The binder in this study, a nanobody, covers a greasy helical patch edged with charged residues, along with the nearby tail, on an anti-anti-sigma regulatory factor from Actinomycetospora. All structures and binding effects here are computed estimates that no experiment has checked.

Target sequence: MDVEATPAEAVETGNLEQRRRVATAEAVDEALAGARSGRPVVAVRRFGEGALVVALGGHVDHATVRHVEAVLRNLHHLASRHLVVDLTAVRRCDVGLARVLGHARIRCLVDDAAVTVQNLPDELRGEYGHQIGRPASTP

Starting nanobody: EVQLVESGGGLVQPGGSLRLSCVGSGRSLSTYATGWYRQAPGQEPEFLARIRTSGKIKYADSVKGRFTISRDLAKSTVYLQMDYLKPEDTAVYYCNALNVRTASEAWGQGTQVTVSS

Co-folded model of the target and the binder:
Amino acid sequence: MDVEATPAEAVETGNLEQRRRVATAEAVDEALAGARSGRPVVAVRRFGEGALVVALGGHVDHATVRHVEAVLRNLHHLASRHLVVDLTAVRRCDVGLARVLGHARIRCLVDDAAVTVQNLPDELRGEYGHQIGRPASTP
Amino acid sequence: EVQLVESGGGLVQPGGSLRLSCVGSGRSLSTYATGWYRQAPGQEPEFLARIRTSGKIKYADSVKGRFTISRDLAKSTVYLQMDYLKPEDTAVYYCNALNVRTASEAWGQGTQVTVSS
Repeated sequence: MDVEATPAEAVETGNLEQRRRVATAEAVDEALAGARSGRPVVAVRRFGEGALVVALGGHVDHATVRHVEAVLRNLHHLASRHLVVDLTAVRRCDVGLARVLGHARIRCLVDDAAVTVQNLPDELRGEYGHQIGRPASTP
Repeated sequence: EVQLVESGGGLVQPGGSLRLSCVGSGRSLSTYATGWYRQAPGQEPEFLARIRTSGKIKYADSVKGRFTISRDLAKSTVYLQMDYLKPEDTAVYYCNALNVRTASEAWGQGTQVTVSS
């Protein structure tokens, strides 16, 4: 499911009328700026061929985590080479996000796609490592 | 949790062949995407090949045409046939298993392959 270049609130709904593929970099930046108020934001941007950027912001509660899970599963085909999950604008997040990120990482590894999680909150660091193995335990 | 044990490594001359085996125990490999990596001293691990749960196969460009991955689910075994070996193929070879549903990743202990005159 692609996300169109619209304000963050429209991106959160996944509304087909608002979709023109994925958000532009400018629309993503505007959506993330709005997340400073704590409003949950899920913004999706494609970058080049086979790269997908998913940016989260605000208060990523349990309901938002479920939405993120669906986005990552449904748009996995767009991350054929690289998935970037950008958590820079996250104010608070439900610990369940770590499990969602772990599953997304394994899906990418099955396809030999790179995965990058930017600015992982400290409170998720241990749980995320548990879900996908230890960050430094790979041979 | 699945446990993986590799075997079949050894010393071989350039141009030779080896077949690596990876036996899984504890769980059926049918729910795992299984594959092979290698690591030479001082280098990062390199992906070589993977069989997805569907049976679809992917190879790294560096070994396509020389290496063949296969599996025998009844024997809980994944194989890597390596032909036309070069000194650059010298590395420790690791078997790897991934389960997307449980977000789990398992590795074997590795088996040394040395290609030298």

Residues are numbered sequentially along each chain, not by an antibody scheme. Each variant is compared with the parent, the best design up to that point.

What happens when the binder's CDR3 loop receives Leu98Glu and Ser104Asn? Leu98 rests against the target's Ile106, Leu109 and Val110, while Ser104 only grazes Ile106. The variant is predicted to bind far more weakly, and its position on the target is uncertain. Burying a charge among hydrophobic side chains is a likely cost, though the two substitutions cannot be judged separately.

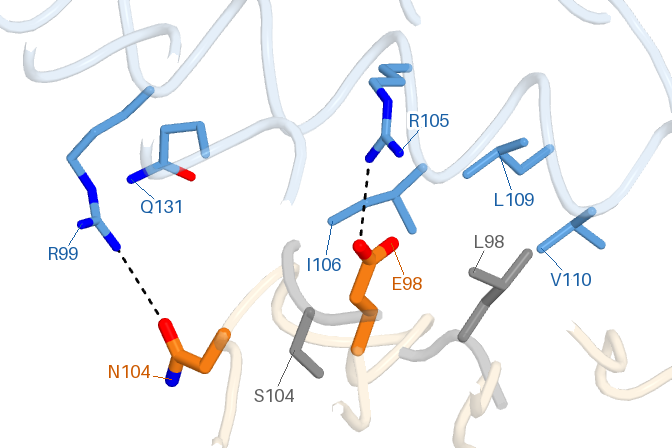
Leu98Glu and Ser104Asn near the target's Ile106, Leu109 and Val110, with old side chains gray, new ones orange and target residues blue. Dashes in these pictures mark polar contacts in a single prediction; the discussion ignores those that don't recur across predictions.

How does the binder respond to Arg52Lys with Asn99Ser? Arg52, in CDR2, touches the target's Val110 and forms a salt bridge with Asp111; Asn99, in CDR3, just brushes Ile106. The modelled interaction gets stronger, and this variant becomes the parent. Lys52 keeps both of the arginine's contacts, Ser99 stays peripheral, and the binder's Trp107 loses touch with the target's Pro139. These contacts do not explain the gain.

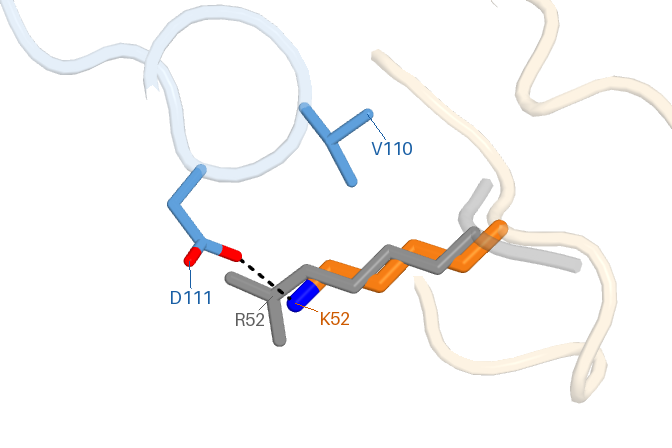
Arg52Lys beside the target's Val110 and Asp111.

What does Ser99Trp do? The binder's Ser99 has only a faint contact with the target's Ile106. The substitution is predicted to diminish binding. Tryptophan makes no better contact, while the binder's Ala33 leaves Val110 and its Val100 loses a backbone hydrogen bond to the target's His103. The ring may disturb the loop's shape.

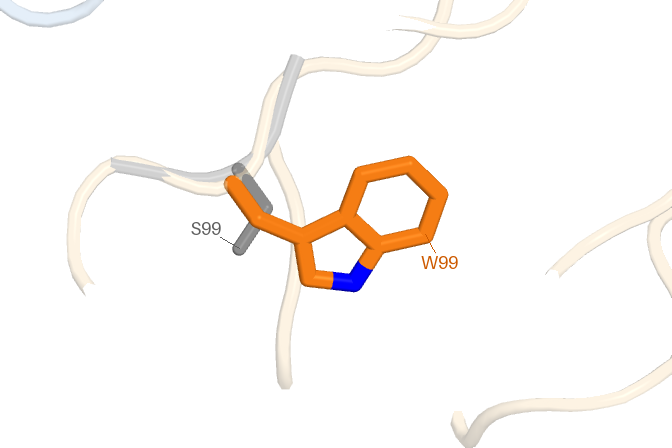
Ser99Trp, with no target residue close enough to be drawn.

And Ala103Met, further along CDR3? The binder's Ala103 lies against the target's His103. This variant is predicted to bind more tightly and takes over as parent. Met103 reaches both His103 and Ile106, suggesting that a long, flexible, nonpolar side chain suits this spot.

The binder also shifts, which may contribute. Its Lys52 gains a salt bridge to Asp112, Val100 meets Val110, and Trp107 hydrogen-bonds to the backbone of Ile132. Meanwhile its Ala33, Gln39 and Phe47 lose their contacts with the target's Val110, Pro139 and Asp112, respectively.

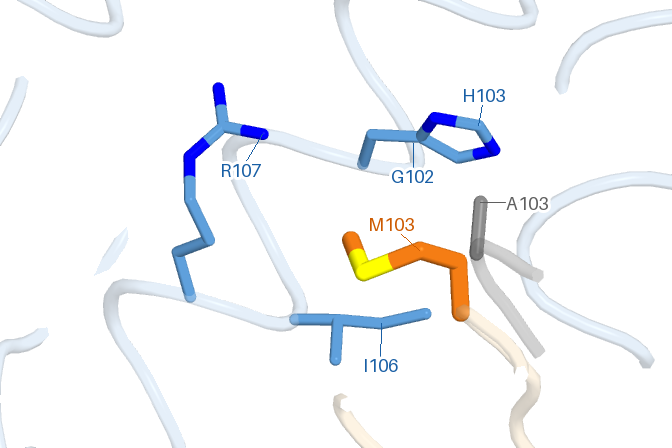
Ala103Met with the target's Gly102, His103, Ile106 and Arg107.

What follows from Arg50Trp in CDR2? In the current parent, Arg50 only skims the target's Leu109. The modelled interaction gets much weaker, with no dependable placement of the binder. So light a contact hardly accounts for this, but the positive charge may matter near the target's Asp112, or the rigid ring may not fit.

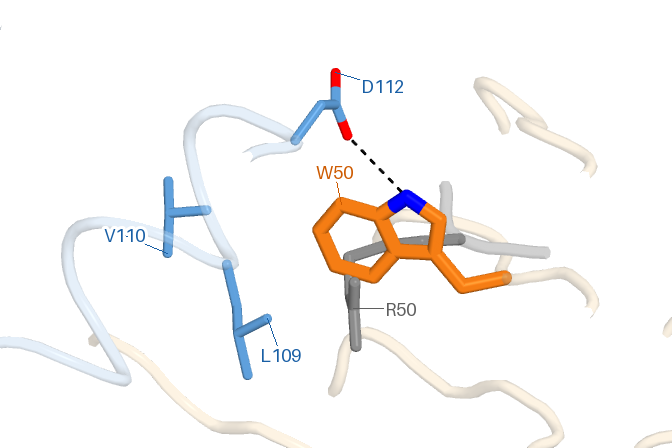
Arg50Trp near the target's Leu109, Val110 and Asp112.

How does Ser99Leu compare with the parent? The binder's Ser99 still sits at the fringe of the target's Ile106. Leucine is predicted to diminish binding sharply, leaving the arrangement of the complex in doubt. Size alone cannot be the reason, since the larger tryptophan cost less in an earlier parent. An effect on loop conformation is possible.

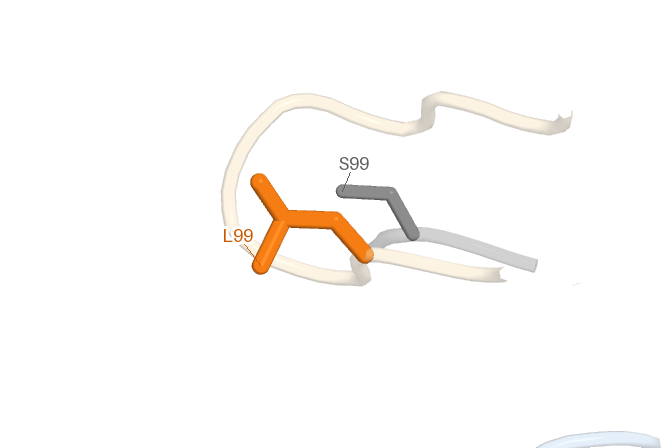
Ser99Leu, with no target residue within drawing range.

What is the effect of Glu105Ser? The binder's Glu105, in CDR3, forms a salt bridge with the target's Arg105 and leans on Ile132. The variant is predicted to bind more weakly. Short, neutral serine loses the bridge and hardly reaches Ile106 and Ile132. The binder shifts, so that its Lys52 hydrogen-bonds to the backbone of Val110 and its Tyr94 and Trp107 meet Pro135. These additions apparently do not make up for the lost charge pair.

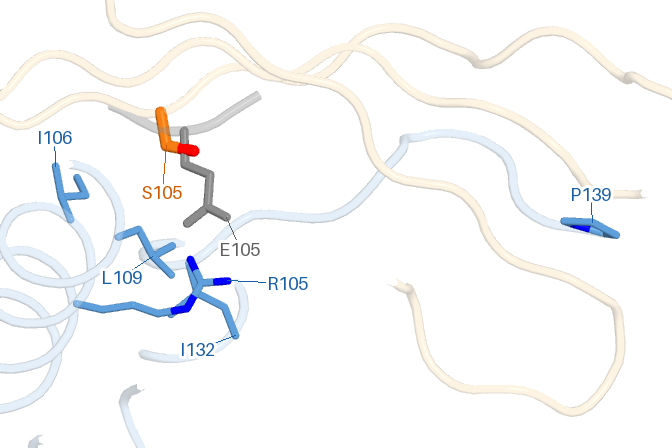
Glu105Ser with the target's Arg105, Ile106 and Ile132.

What about Met103Lys together with Ser104Met? The binder's Met103 contacts the target's His103 and Ile106, and Ser104 brushes Ile106. The pair is predicted to diminish binding greatly, and no trustworthy complex emerges. Lysine would bring a positive charge to a partly nonpolar site near the target's Arg107, although the added bulk at 104 could also be responsible.

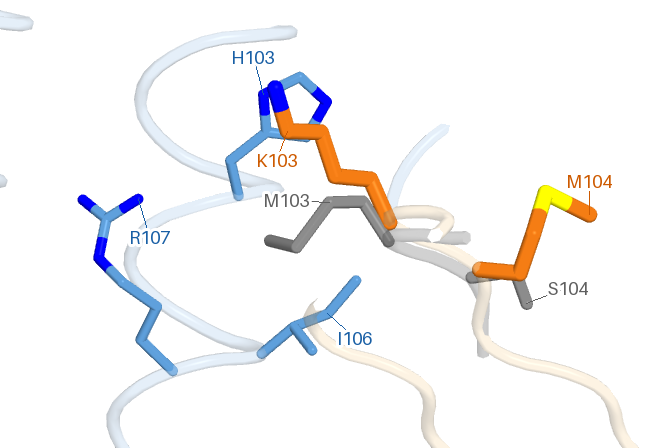
Met103Lys and Ser104Met near the target's His103, Ile106 and Arg107.

How do Ala33Tyr in CDR1 and Lys58His in CDR2 fare? Ala33 now scarcely reaches the target's Val110, and Lys58 lies against Asp112. The modelled interaction gets stronger, so both substitutions pass into the parent. Tyr33 settles against Val110, and His58 keeps the contact with Asp112. The aromatic ring plausibly fills space that alanine leaves open, but neither substitution is tested alone.

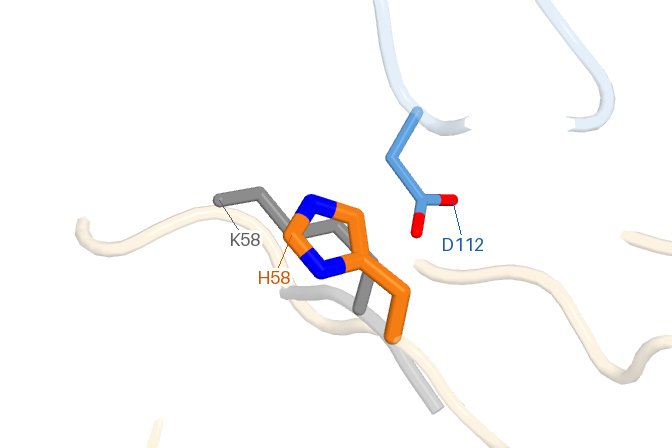
Lys58His beside the target's Asp112.

What comes of Ser104Thr with Glu105Tyr? The binder's Ser104 grazes the target's Ile106, while Glu105 pairs with Arg105 and touches Ile132. The variant is predicted to bind much more weakly, and where it sits is unclear. Tyrosine cannot form the salt bridge, so this echoes the serine result, though its bulk or the branched threonine may add to the loss.

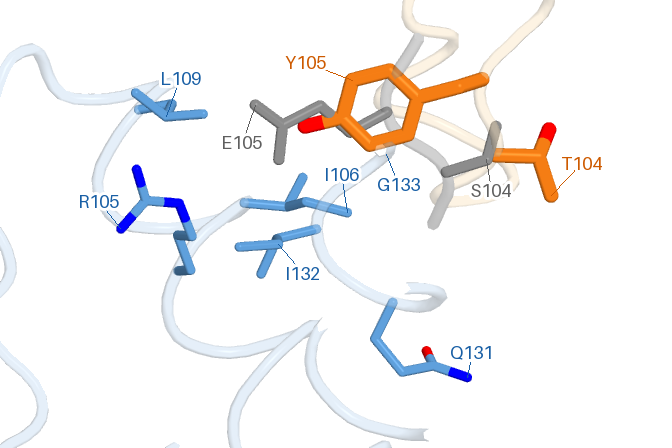
Glu105Tyr and Ser104Thr with the target's Arg105, Ile106 and Ile132.

What if Arg50Glu is combined with Met103Ile? The binder's Arg50 now hydrogen-bonds to the backbone of the target's Leu109, and Met103 spans His103 and Ile106. Predicted binding is far weaker, with no reliable position for the binder. Glutamate cannot donate that hydrogen bond and may be repelled by the target's Asp112, while isoleucine lacks methionine's reach. Either could be the cause.

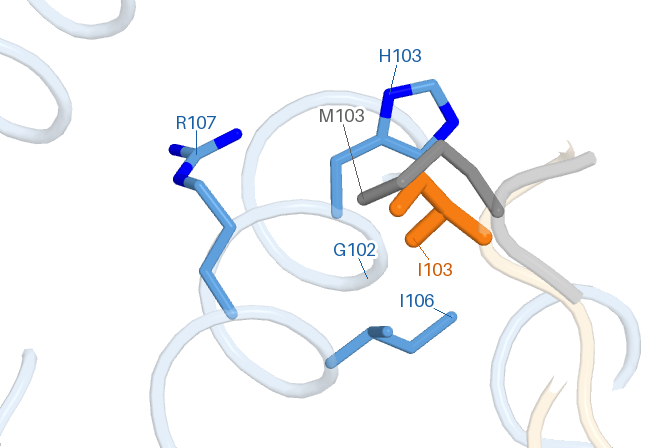
Met103Ile, laid onto the parent's pose, near the target's His103, Ile106 and Arg107.

How does the pairing of Leu98Ile and Met103Pro turn out? The binder's Leu98 now nestles against the target's Leu109 and Val110, and Met103 against His103 and Ile106. The modelled interaction gets far weaker. Ile98 keeps Leu109 but trades Val110 for Ile106, Pro103 touches the same residues as methionine, and the binder's Arg50 gains a salt bridge to Asp112. The contacts leave so large a drop unexplained; both new residues restrict the backbone and might strain CDR3.

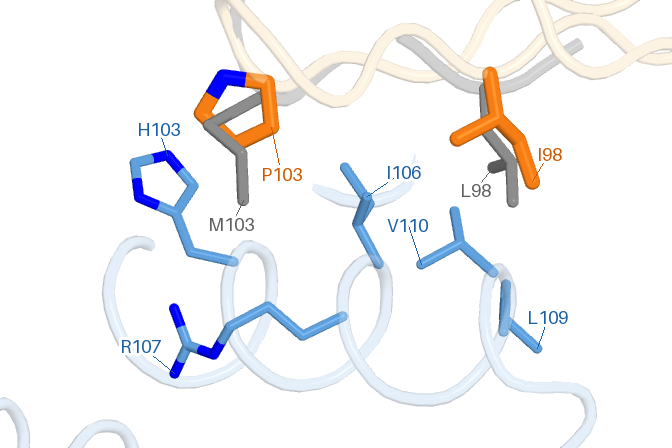
Leu98Ile and Met103Pro with the target's His103, Ile106, Leu109 and Val110.

What do Tyr33Asn and Ser99Asp bring? The binder's Tyr33 rests on the target's Val110, and Ser99 is marginally in touch with Ile106. Together they are predicted to diminish binding severely, and the binder cannot be placed with confidence. Small, polar asparagine probably covers Val110 poorly, but substitutions at 99 have also been costly on their own.

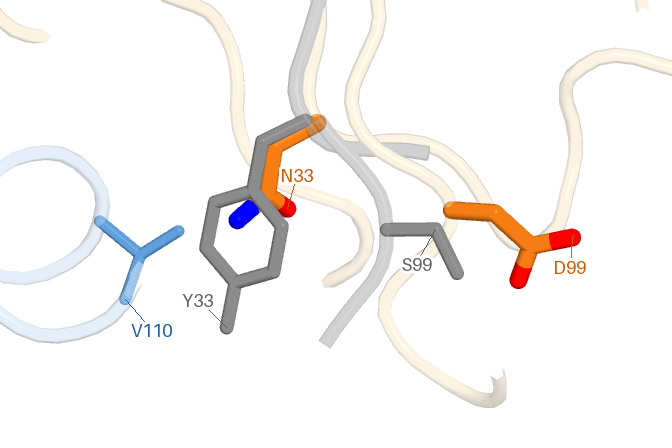
Tyr33Asn and Ser99Asp, laid onto the parent's pose, with the target's Val110.

Where does Leu98Trp lead? The binder's Leu98 sits against the target's Leu109 and Val110. This variant is predicted to bind far more weakly, with an uncertain binding mode. Since tryptophan is also hydrophobic, the site seems to select for shape as well, and the large ring may crowd the helix.

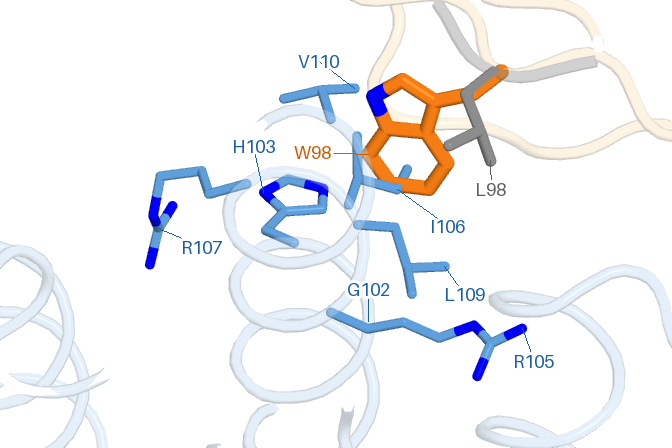
Leu98Trp, laid onto the parent's pose, among the target's Arg105, Ile106, Leu109 and Val110.

What results from Val100Ala with Ser104Ile? The binder's Val100 touches the target's Val110, while Ser104 only skirts Ile106. The modelled interaction gets much weaker, and the geometry of the complex is doubtful. Alanine would offer Val110 less nonpolar surface, and isoleucine may be too bulky at 104. Every variant altering Ser104 is predicted to bind far more weakly, but each carries a second substitution.

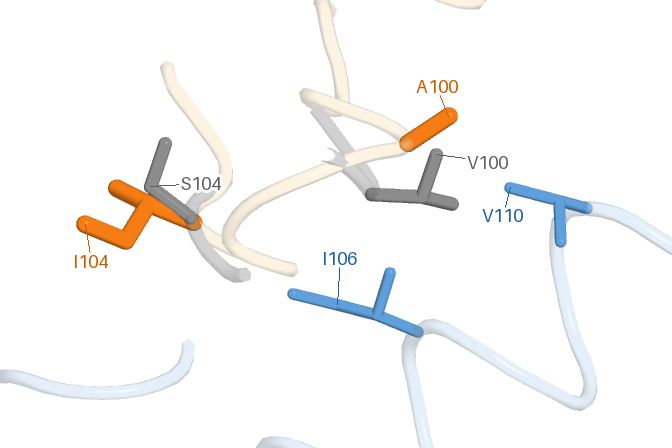
Val100Ala and Ser104Ile, laid onto the parent's pose, near the target's Ile106 and Val110.

The best design overall carries Ala33Tyr, Arg52Lys, Lys58His, Asn99Ser and Ala103Met. It is predicted to bind far more tightly than the starting nanobody, and its interface is modelled with confidence.

Final nanobody: EVQLVESGGGLVQPGGSLRLSCVGSGRSLSTYYTGWYRQAPGQEPEFLARIKTSGKIHYADSVKGRFTISRDLAKSTVYLQMDYLKPEDTAVYYCNALSVRTMSEAWGQGTQVTVSS

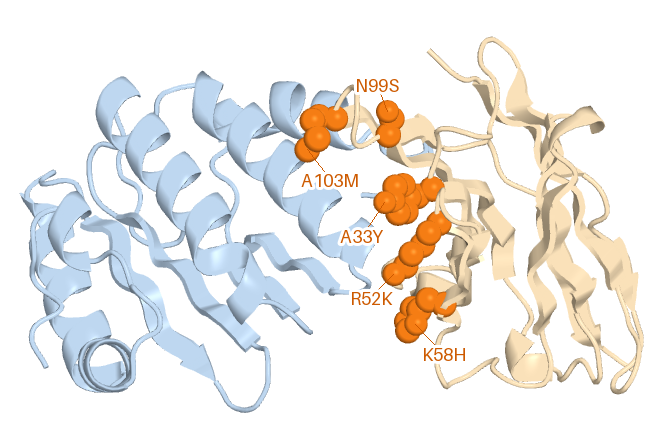
The whole final complex, with the target pale blue, the binder pale orange and side chains that differ from the start as orange spheres.

For this target, the predictions favor well-fitted nonpolar side chains over the helix. The binder's Leu98 covers Leu109 and Val110, its Tyr33 and Val100 also meet Val110, and its flexible Met103 reaches His103 and Ile106. Of these, only Leu98 and Met103 are supported by single substitutions.

Around that core, the models favor complementary polar groups. The binder's Glu105 pairs with the target's Arg105, Lys52 pairs with Asp112 alongside His58, and Arg50 hydrogen-bonds to the backbone of Leu109. The binder's Trp107, never varied, holds the tail through the backbone of Ile132 and contacts with Gly133 and Arg134.

The predictions argue against tryptophan at binder positions 50 or 98, large hydrophobic residues in place of Ser99, and removing the acid at 105. On the less certain evidence of paired substitutions, they also discourage charge at 98 or 103, an acid at 50, proline at 103, smaller side chains at 33 or 100, and anything larger than serine at 104.